The target is an HTH GntR-type domain-containing protein from a Chloroflexota bacterium: MKMNKVDTEKAYHLLWERITSLELEPGEILDIAALADELGFSQTSIREALRLLIHDHLVEAPPRGLYVAGLKFSDLEKISTVRLNLETLAAQQAARHATKDDLVILQMLCEEIAQDTRELFTLDQRFHQAIAQAAHNNYLADTLQQLYGLSKRLWFLALPYLDFLPSAVKSHVNLVEAIRHQDETLSMEIMQKHIEEFYLKIKDVIQEKELVEKK

The starting design is a 91-residue minibinder: SDDDDEENAEIRAAAKEIQKLIVRLLMIGDPKDPEYKKIAKEIIKILKKYAHKSPKLKKVVKKLEKKFDNGDDIEVDEFFKGLRLLLSLAR

Folding the sequences together gives this model.
């Protein structure tokens, strides 16, 4: 059966966004025929897009059907550990390889305002993606994009309880200046601290909610 | 109303200008630097335009003015507090 690569790619990106934004919820049943009808793609294109999403760990295919992958709290630490090391490497490589145009984009992102926590998260996402692009290593950028998709759902779960605006802006500005000065070591240190602080905040929010409910 | 939409747009524009100024403060780093103090004065000036709209913002602006006039160091976090209060007026 022949695949239409353009339709498959479009279906993949649309489904990816719906899954990672929690519009399609963890554990939700994915009906190929219904999705094809709703989204205006062939069932073959939807099936192939879902196969790619299984490869990304965003969709599961147990014997009874296709489901949006579950959120496991235990995966938070595993994803964060890999992401920490790769984001730190991306910051180092950006300090070494960033172009003038990369620095303009990074500076612009530091100057954007966020009126709420959702906008702040989106801005943080754009900033980290811009760092990965400034590293000029497609294998690194592609891997980070996959990890970002997995972690985005956990962030959205914690999002109503987060307040990190001043620390995020400080970290972003300091990182851009380290990259501008080609200081690889400082860039790594700033990124490492930034990721660790964010992970601890998400972990604390999830744990505190459970502790508050028991009290 | 159209007047509320224009007012919100002006507040958001002022907030964006303050954000750019805060980024410059972070790049300078030292609150004792004359350029830092010049930028700090500009941020306070912008915040003051909107102080009448919020008792909380008015209080922050008065604290910032007192510290500036006394020659006390003003840390970037104090400006972020003003910015957050300004942004809340646009909702």
């Amino acid at each position: 059966m022949k695949m239409n690569k353009v339709d498959t790619e479009k279906a993949y990106h649309l489904l990816w966004e719906r899954i990672t934004s929690l519009e399609l919820e963890p554990g939700e049943i994915l009906d190929i025929a219904a999705l094809a009808d709703e989204l205006g793609f062939s069932q073959t294109s939807i099936r192939e897009a879902l196969r790619l999403l299984i490869h990304d760990h965003l969709v599961e295919a147990p014997p009874r059907g296709l489901y949006v992958a579950g959120l496991k709290f235990s995966d938070l630490e595993k994803i964060s550990t890999v992401r920490l090391n790769l984001e730190t490497l991306a910051a180092q490589q950006a300090a070494r390889h960033a172009t003038k145009d990369d620095l303009v984009i990074l500076q612009m992102l530091c100057e954007e305002i966020a009126q709420d926590t959702r906008e702040l998260f989106t801005l943080d996402q754009r900033f980290h993606q811009a760092i990965a692009q400034a590293a000029h290593n497609n294998y690194l950028a592609d891997t980070l994009q996959q990890l970002y998709g997995l972690s985005k759902r956990l962030w959205f779960l914690a999002l109503p309880y987060l307040d990190f605006l001043p620390s995020a802006v400080k970290s972003h500005v300091n990182l851009v200046e380290a990259i501008r000065h080609q200081d690889e070591t400082l860039s790594m240190e700033i990124m490492q601290k930034h990721i660790e602080e964010f992970y601890l905040k998400i972990k604390d929010v999830i744990q505190e909610k459970e502790l508050v409910e028991k009290k | 109303s159209d007047d509320d939409d224009e007012e919100n747009a002006e507040i958001r524009a002022a907030a964006k200008e303050i954000q750019k100024l805060i980024v410059r403060l972070l790049m300078i780093g030292d609150p004792k630097d004359p350029e830092y103090k010049k930028i700090a004065k500009e941020i306070i000036k912008i915040l003051k335009k909107y102080a009448h709209k919020s008792p909380k913002l008015k209080k922050v602006v008065k604290k910032l003015e007192k510290k500036f006039d006394n020659g006390d160091d003003i840390e970037v976090d104090e400006f972020f507090k003003g910015l957050r209060l300004l942004l809340s007026l646009a909702r």

The site combines two helical stretches of the target, Q107 to E111 and L165 to E177, with the loop from E112 to Q115. The binder meets it with helices 1 and 4. All structures and binding effects here are computed, not measured. Each variant is made from the best design so far, the template.

Might the K20R, V23I, R84A variant be expected to bind more poorly? Yes, far more poorly. In the template, binder K20 rests on target E111, V23 lies against V173, and R84 has no regular partner. The variant has no reliable docked structure. Larger side chains at 20 and 23 may crowd the interface, but the mutations are not tested separately.

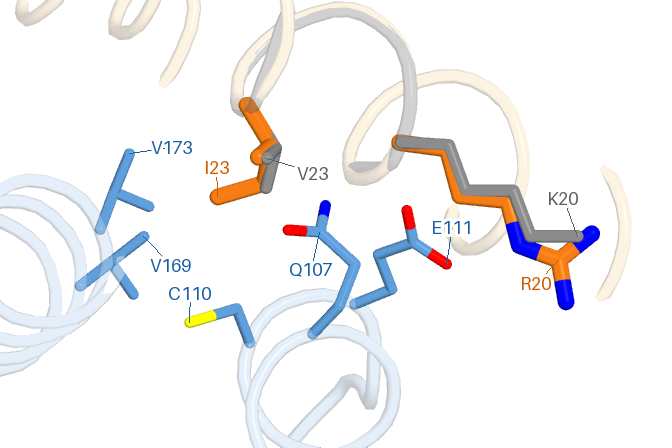
V23I and K20R overlaid on the template's pose near target E111 and V173, with old side chains gray, new ones orange and target residues blue. Each close-up shows one of several predicted models, with close polar atoms joined by dashes; a bond that most other predictions lack is treated as absent in the text.

Will K81E let the binder engage the target more strongly? Yes, in the prediction. Neither side chain holds a contact from this helix 4 position, so the effect is presumably indirect. Elsewhere, binder R84 gains a salt bridge to target D163, and V23 now touches E111. K81E enters the template.

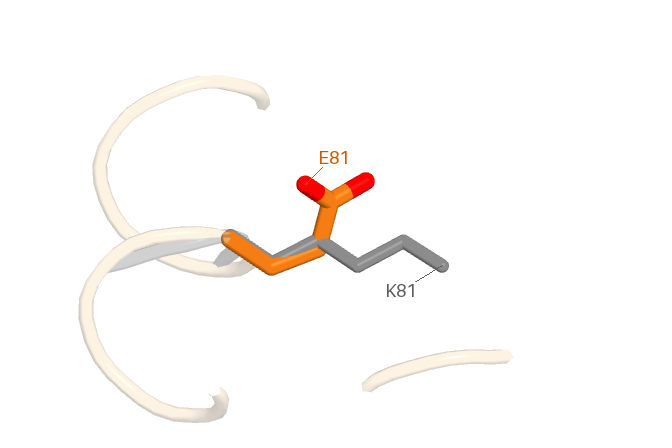
K81E, with no target residue close enough to draw.

In which direction do K20L, M27L and R84Y push predicted binding? Sharply downward. They replace the binder side chains that meet target E111, E177 and D163, and no convincing complex emerges. Tyrosine cannot keep arginine's salt bridge to D163, but any of the mutations could be responsible.

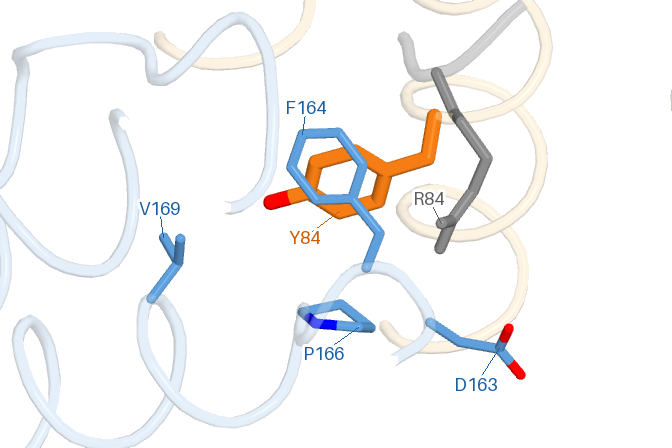
R84Y beside target D163, F164, P166 and V169.

Does L26I undermine what the template does well? Yes, modelled binding falls steeply. Binder L26 sits against target V169, K170 and V173, while the variant cannot be placed with confidence. Isoleucine is just as hydrophobic but branches closer to the backbone, a shape this template may not accommodate.

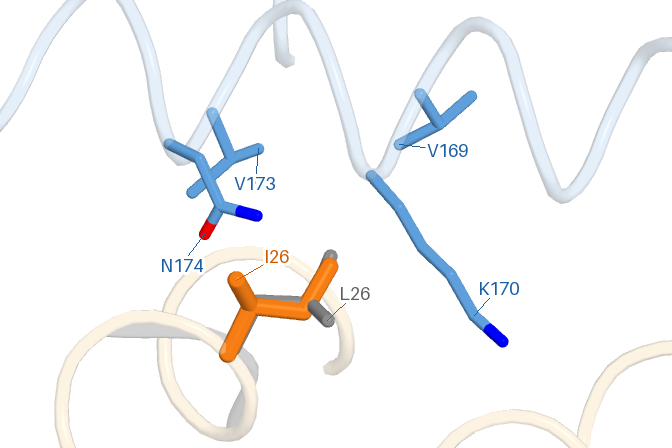
L26I overlaid on the template's pose, by target V169, K170, V173 and N174.

Might the D77L variant be expected to bind more poorly? Yes, much poorer binding is expected. Binder D77 on helix 4 forms a salt bridge with target K170. Leucine offers that lysine no charge, which plausibly explains why the variant finds no dependable position.

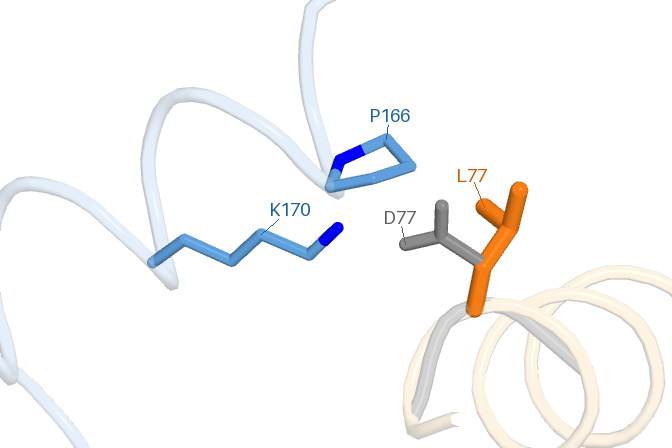
D77L overlaid on the template's pose, near target P166 and K170.

Will Q19H strengthen the binder's hold? No, the computed hold is far weaker. Binder Q19 hydrogen-bonds to the backbone of target C110 while nestling against E111 and I113. With histidine the docking becomes uncertain, perhaps because a rigid ring cannot put its polar atoms where glutamine's flexible amide goes.

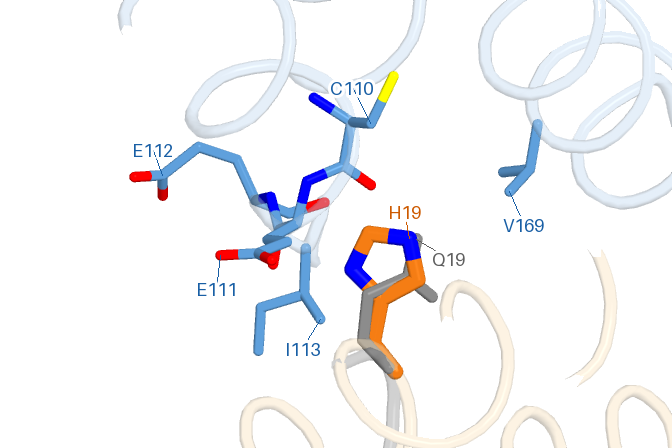
Q19H overlaid on the template's pose, with target C110 to I113 and V169.

Which way do K16M, L26V and D77K move predicted binding? A long way down, with no trustworthy complex. Methionine cannot maintain the binder's salt bridge to target E112, valine shortens the side chain facing V169 and V173, and lysine at 77 puts a positive charge where K170 had an acidic partner. Their separate costs cannot be read here.

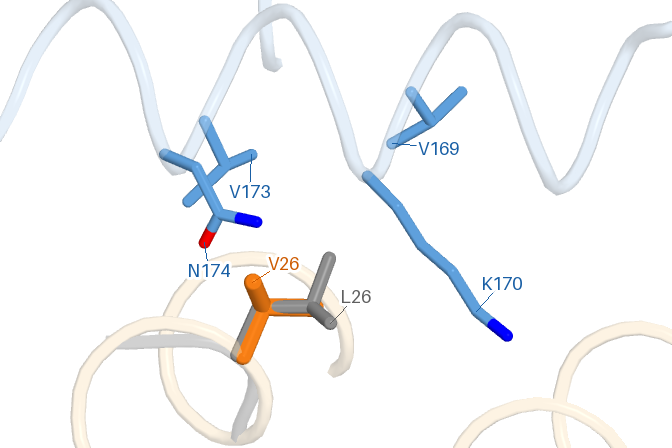
L26V overlaid on the template's pose, near target V169, K170 and V173.

Do L26V, M27F, R84A and A90D undermine the template? Yes, severely, according to the prediction. The variant shrinks binder residue 26, puts a bulky ring where M27 met target E177, removes the arginine paired with D163, and adds an acid where A90 grazed Q115. Its placement is too uncertain to single out a cause.

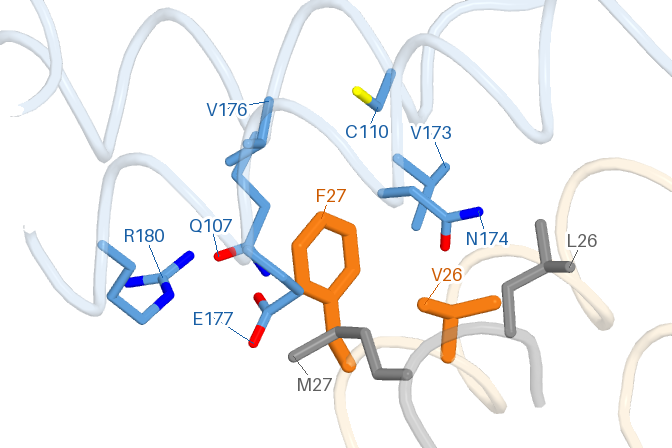
M27F and L26V near target V173, N174 and E177.

Might M27N be expected to weaken binding? Yes, weaker binding is expected. Asparagine still touches target E177, and binder L87 settles onto Q115, but K16 and V23 both lose their packing against E111. A short polar side chain may support this end of helix 1 less well than methionine's long nonpolar one.

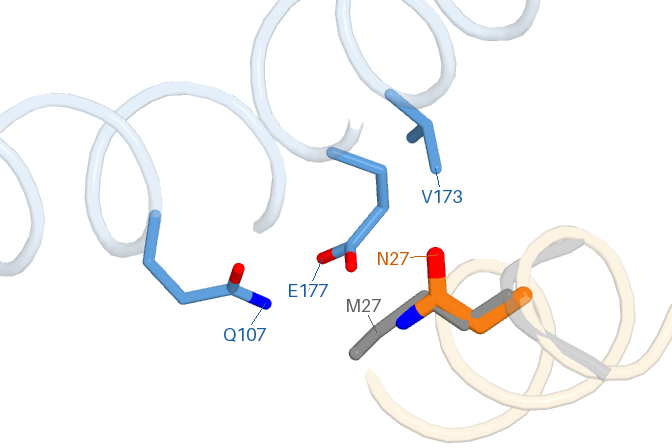
M27N with target Q107, V173 and E177.

Will K16D make the binder engage more strongly? No, far less strongly in the model. Binder K16 lies along target E111 to I113 and forms a salt bridge with E112. Aspartate leaves no credible docking, probably because it is short and brings a negative charge toward the glutamates.

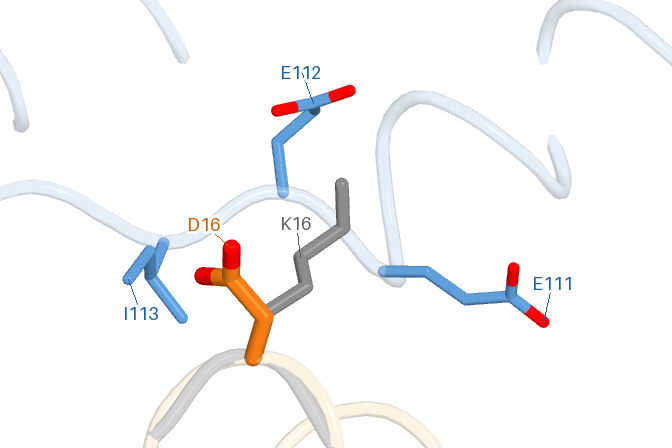
K16D overlaid on the template's pose, beside target E111, E112 and I113.

In which direction does L26V alone push computed binding? Steeply downward, and the complex is again poorly defined. Valine may be too short to cover target V169, K170 and V173 as leucine does. This mutation could by itself account for the earlier combinations containing it, though that does not clear their other changes.

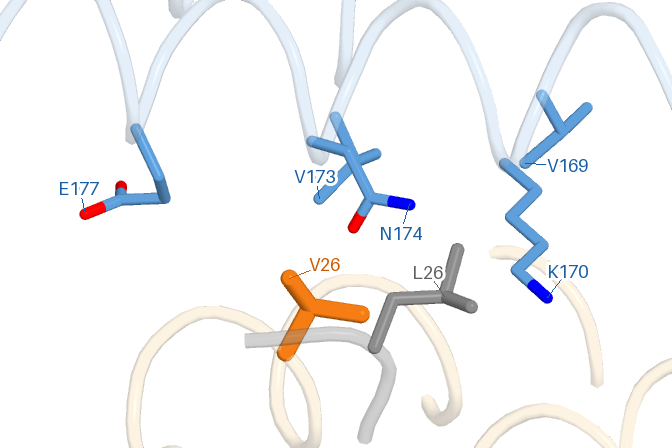
L26V facing target V169, K170, V173, N174 and E177.

Do R12L, R84Q and L87I undermine the template's predicted binding? No, they build on it. Binder L12 keeps arginine's contact with target Q115 and adds I113, while I87 packs against Q115 where leucine only brushed the loop. Q84 gives up the D163 salt bridge and merely grazes F164. Closer nonpolar packing on the loop may outweigh that loss, but the credit belongs to the set, which joins the template.

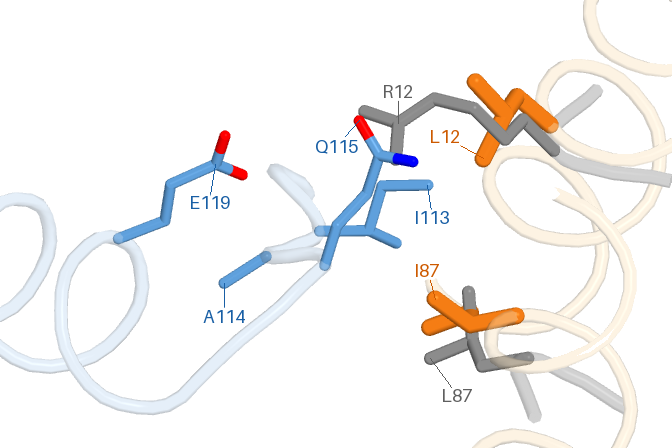
R12L and L87I around target I113, A114, Q115 and E119.

Might the K16R variant be expected to bind more poorly? No, binding should be similar. Arginine leaves target E111 and E112, salt bridge included, and leans on I113 instead. The bridge therefore looks dispensable here, at least with another long, basic side chain in place. The template keeps K16.

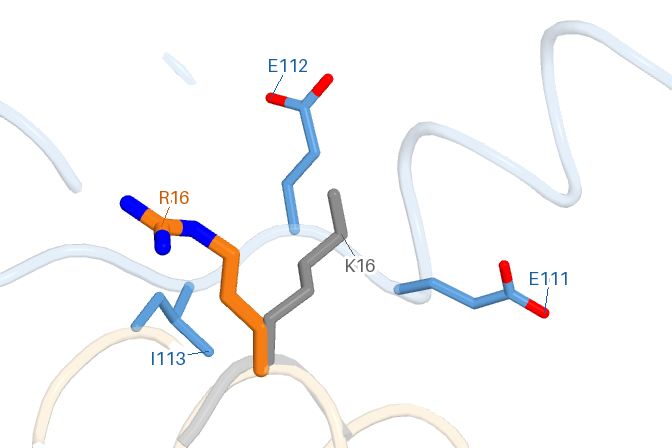
K16R next to target E111, E112 and I113.

Will L26I let this template engage the target more strongly? Yes, stronger binding is predicted. Leucine here touches target K170 and V173; isoleucine reaches V169 as well, and binder V76 comes to rest on K170. The same mutation was very costly before R12L, R84Q and L87I, which suggests that its fit depends on how the rest of the binder sits. L26I is carried forward.

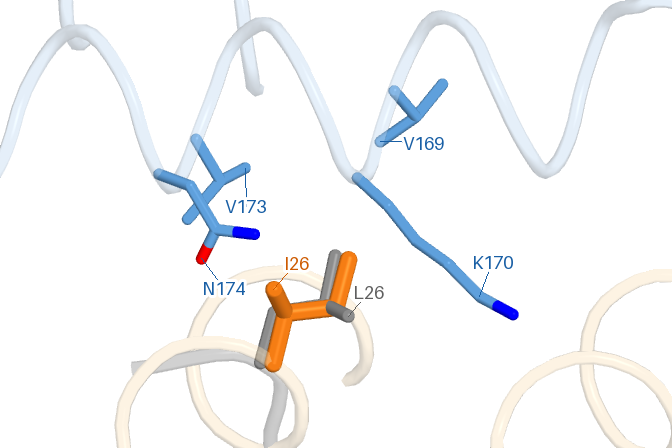
L26I against target V169, K170, V173 and N174.

Where do D5E, K16R, M27L and L83Q take modelled binding? Upward. Binder L27 keeps methionine's contact with target E177 and adds the hydrophobic V173, while R16 again trades E112 for I113. Q83 just skims I113, residue 5 still has no lasting contact, and V23 loses E111. Since K16R alone made little difference earlier, leucine's packing is a plausible contributor, but it is not isolated. All four mutations enter the template.

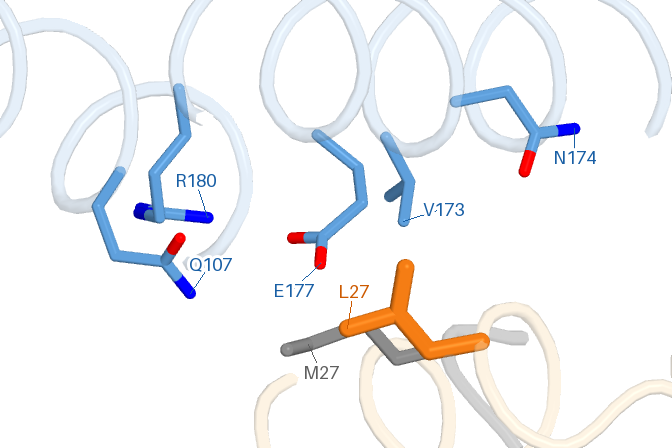
M27L near target V173, N174, E177 and R180.

Does E10K undermine the template? No, predicted binding keeps pace. This helix 1 position has no stable contact with the target as either glutamate or lysine, which may be why reversing its charge matters little. E10 stays.

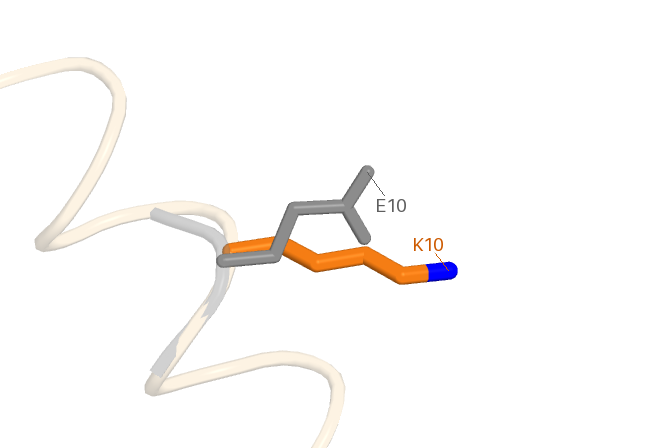
E10K, with no target residue near enough to show.

Might K37I be expected to bind the target more poorly? No, it should bind about as well. Binder residue 37 is on helix 2, outside the binding face, and neither side chain engages the target. The template is unchanged.

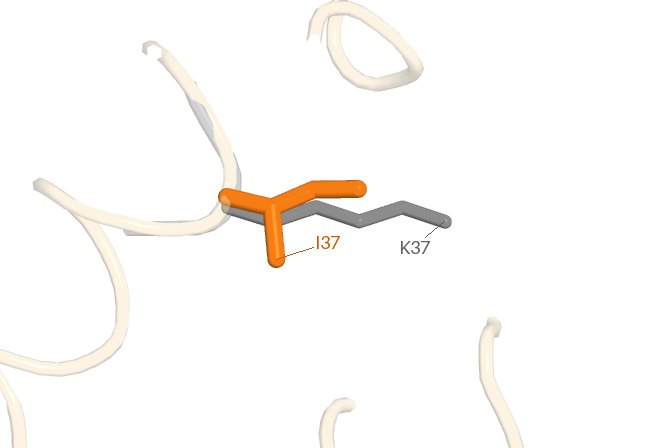
K37I, with no target residue within drawing range.

The best design overall carries D5E, R12L, K16R, L26I, M27L, K81E, L83Q, R84Q and L87I. It has a confidently modelled interface and is predicted to bind far better than the start: SDDDEEENAEILAAAREIQKLIVRLILIGDPKDPEYKKIAKEIIKILKKYAHKSPKLKKVVKKLEKKFDNGDDIEVDEFFEGQQLLISLAR

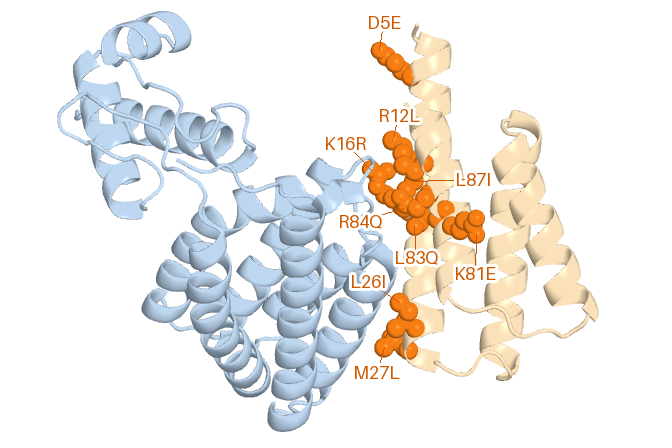
The final complex, with the target pale blue, the binder pale orange and side chains that differ from the start as orange spheres.

What does this target want from a binder? The predictions favor nonpolar cover over two patches. Binder V23, I26 and L27 gather around target V173, with F80 on L165, P166 and V169, while L12 and I87 cover the loop at I113 and Q115. Position 26 needs leucine or isoleucine, and which is preferred depends on the rest of the design.

Among polar residues, the predictions favor glutamine at 19 for the backbone of target C110, aspartate at 77 for K170, and a long basic side chain at 16. Binder K20 stays against E111, though it is never tested alone. Glutamate is preferred to lysine at 81 despite making no direct contact, and the salt bridges to E112 and D163 can both be given up.

The computed results argue against aspartate at 16, histidine at 19, valine at 26, asparagine at 27 and leucine at 77, each costly on its own in the template where it was tried.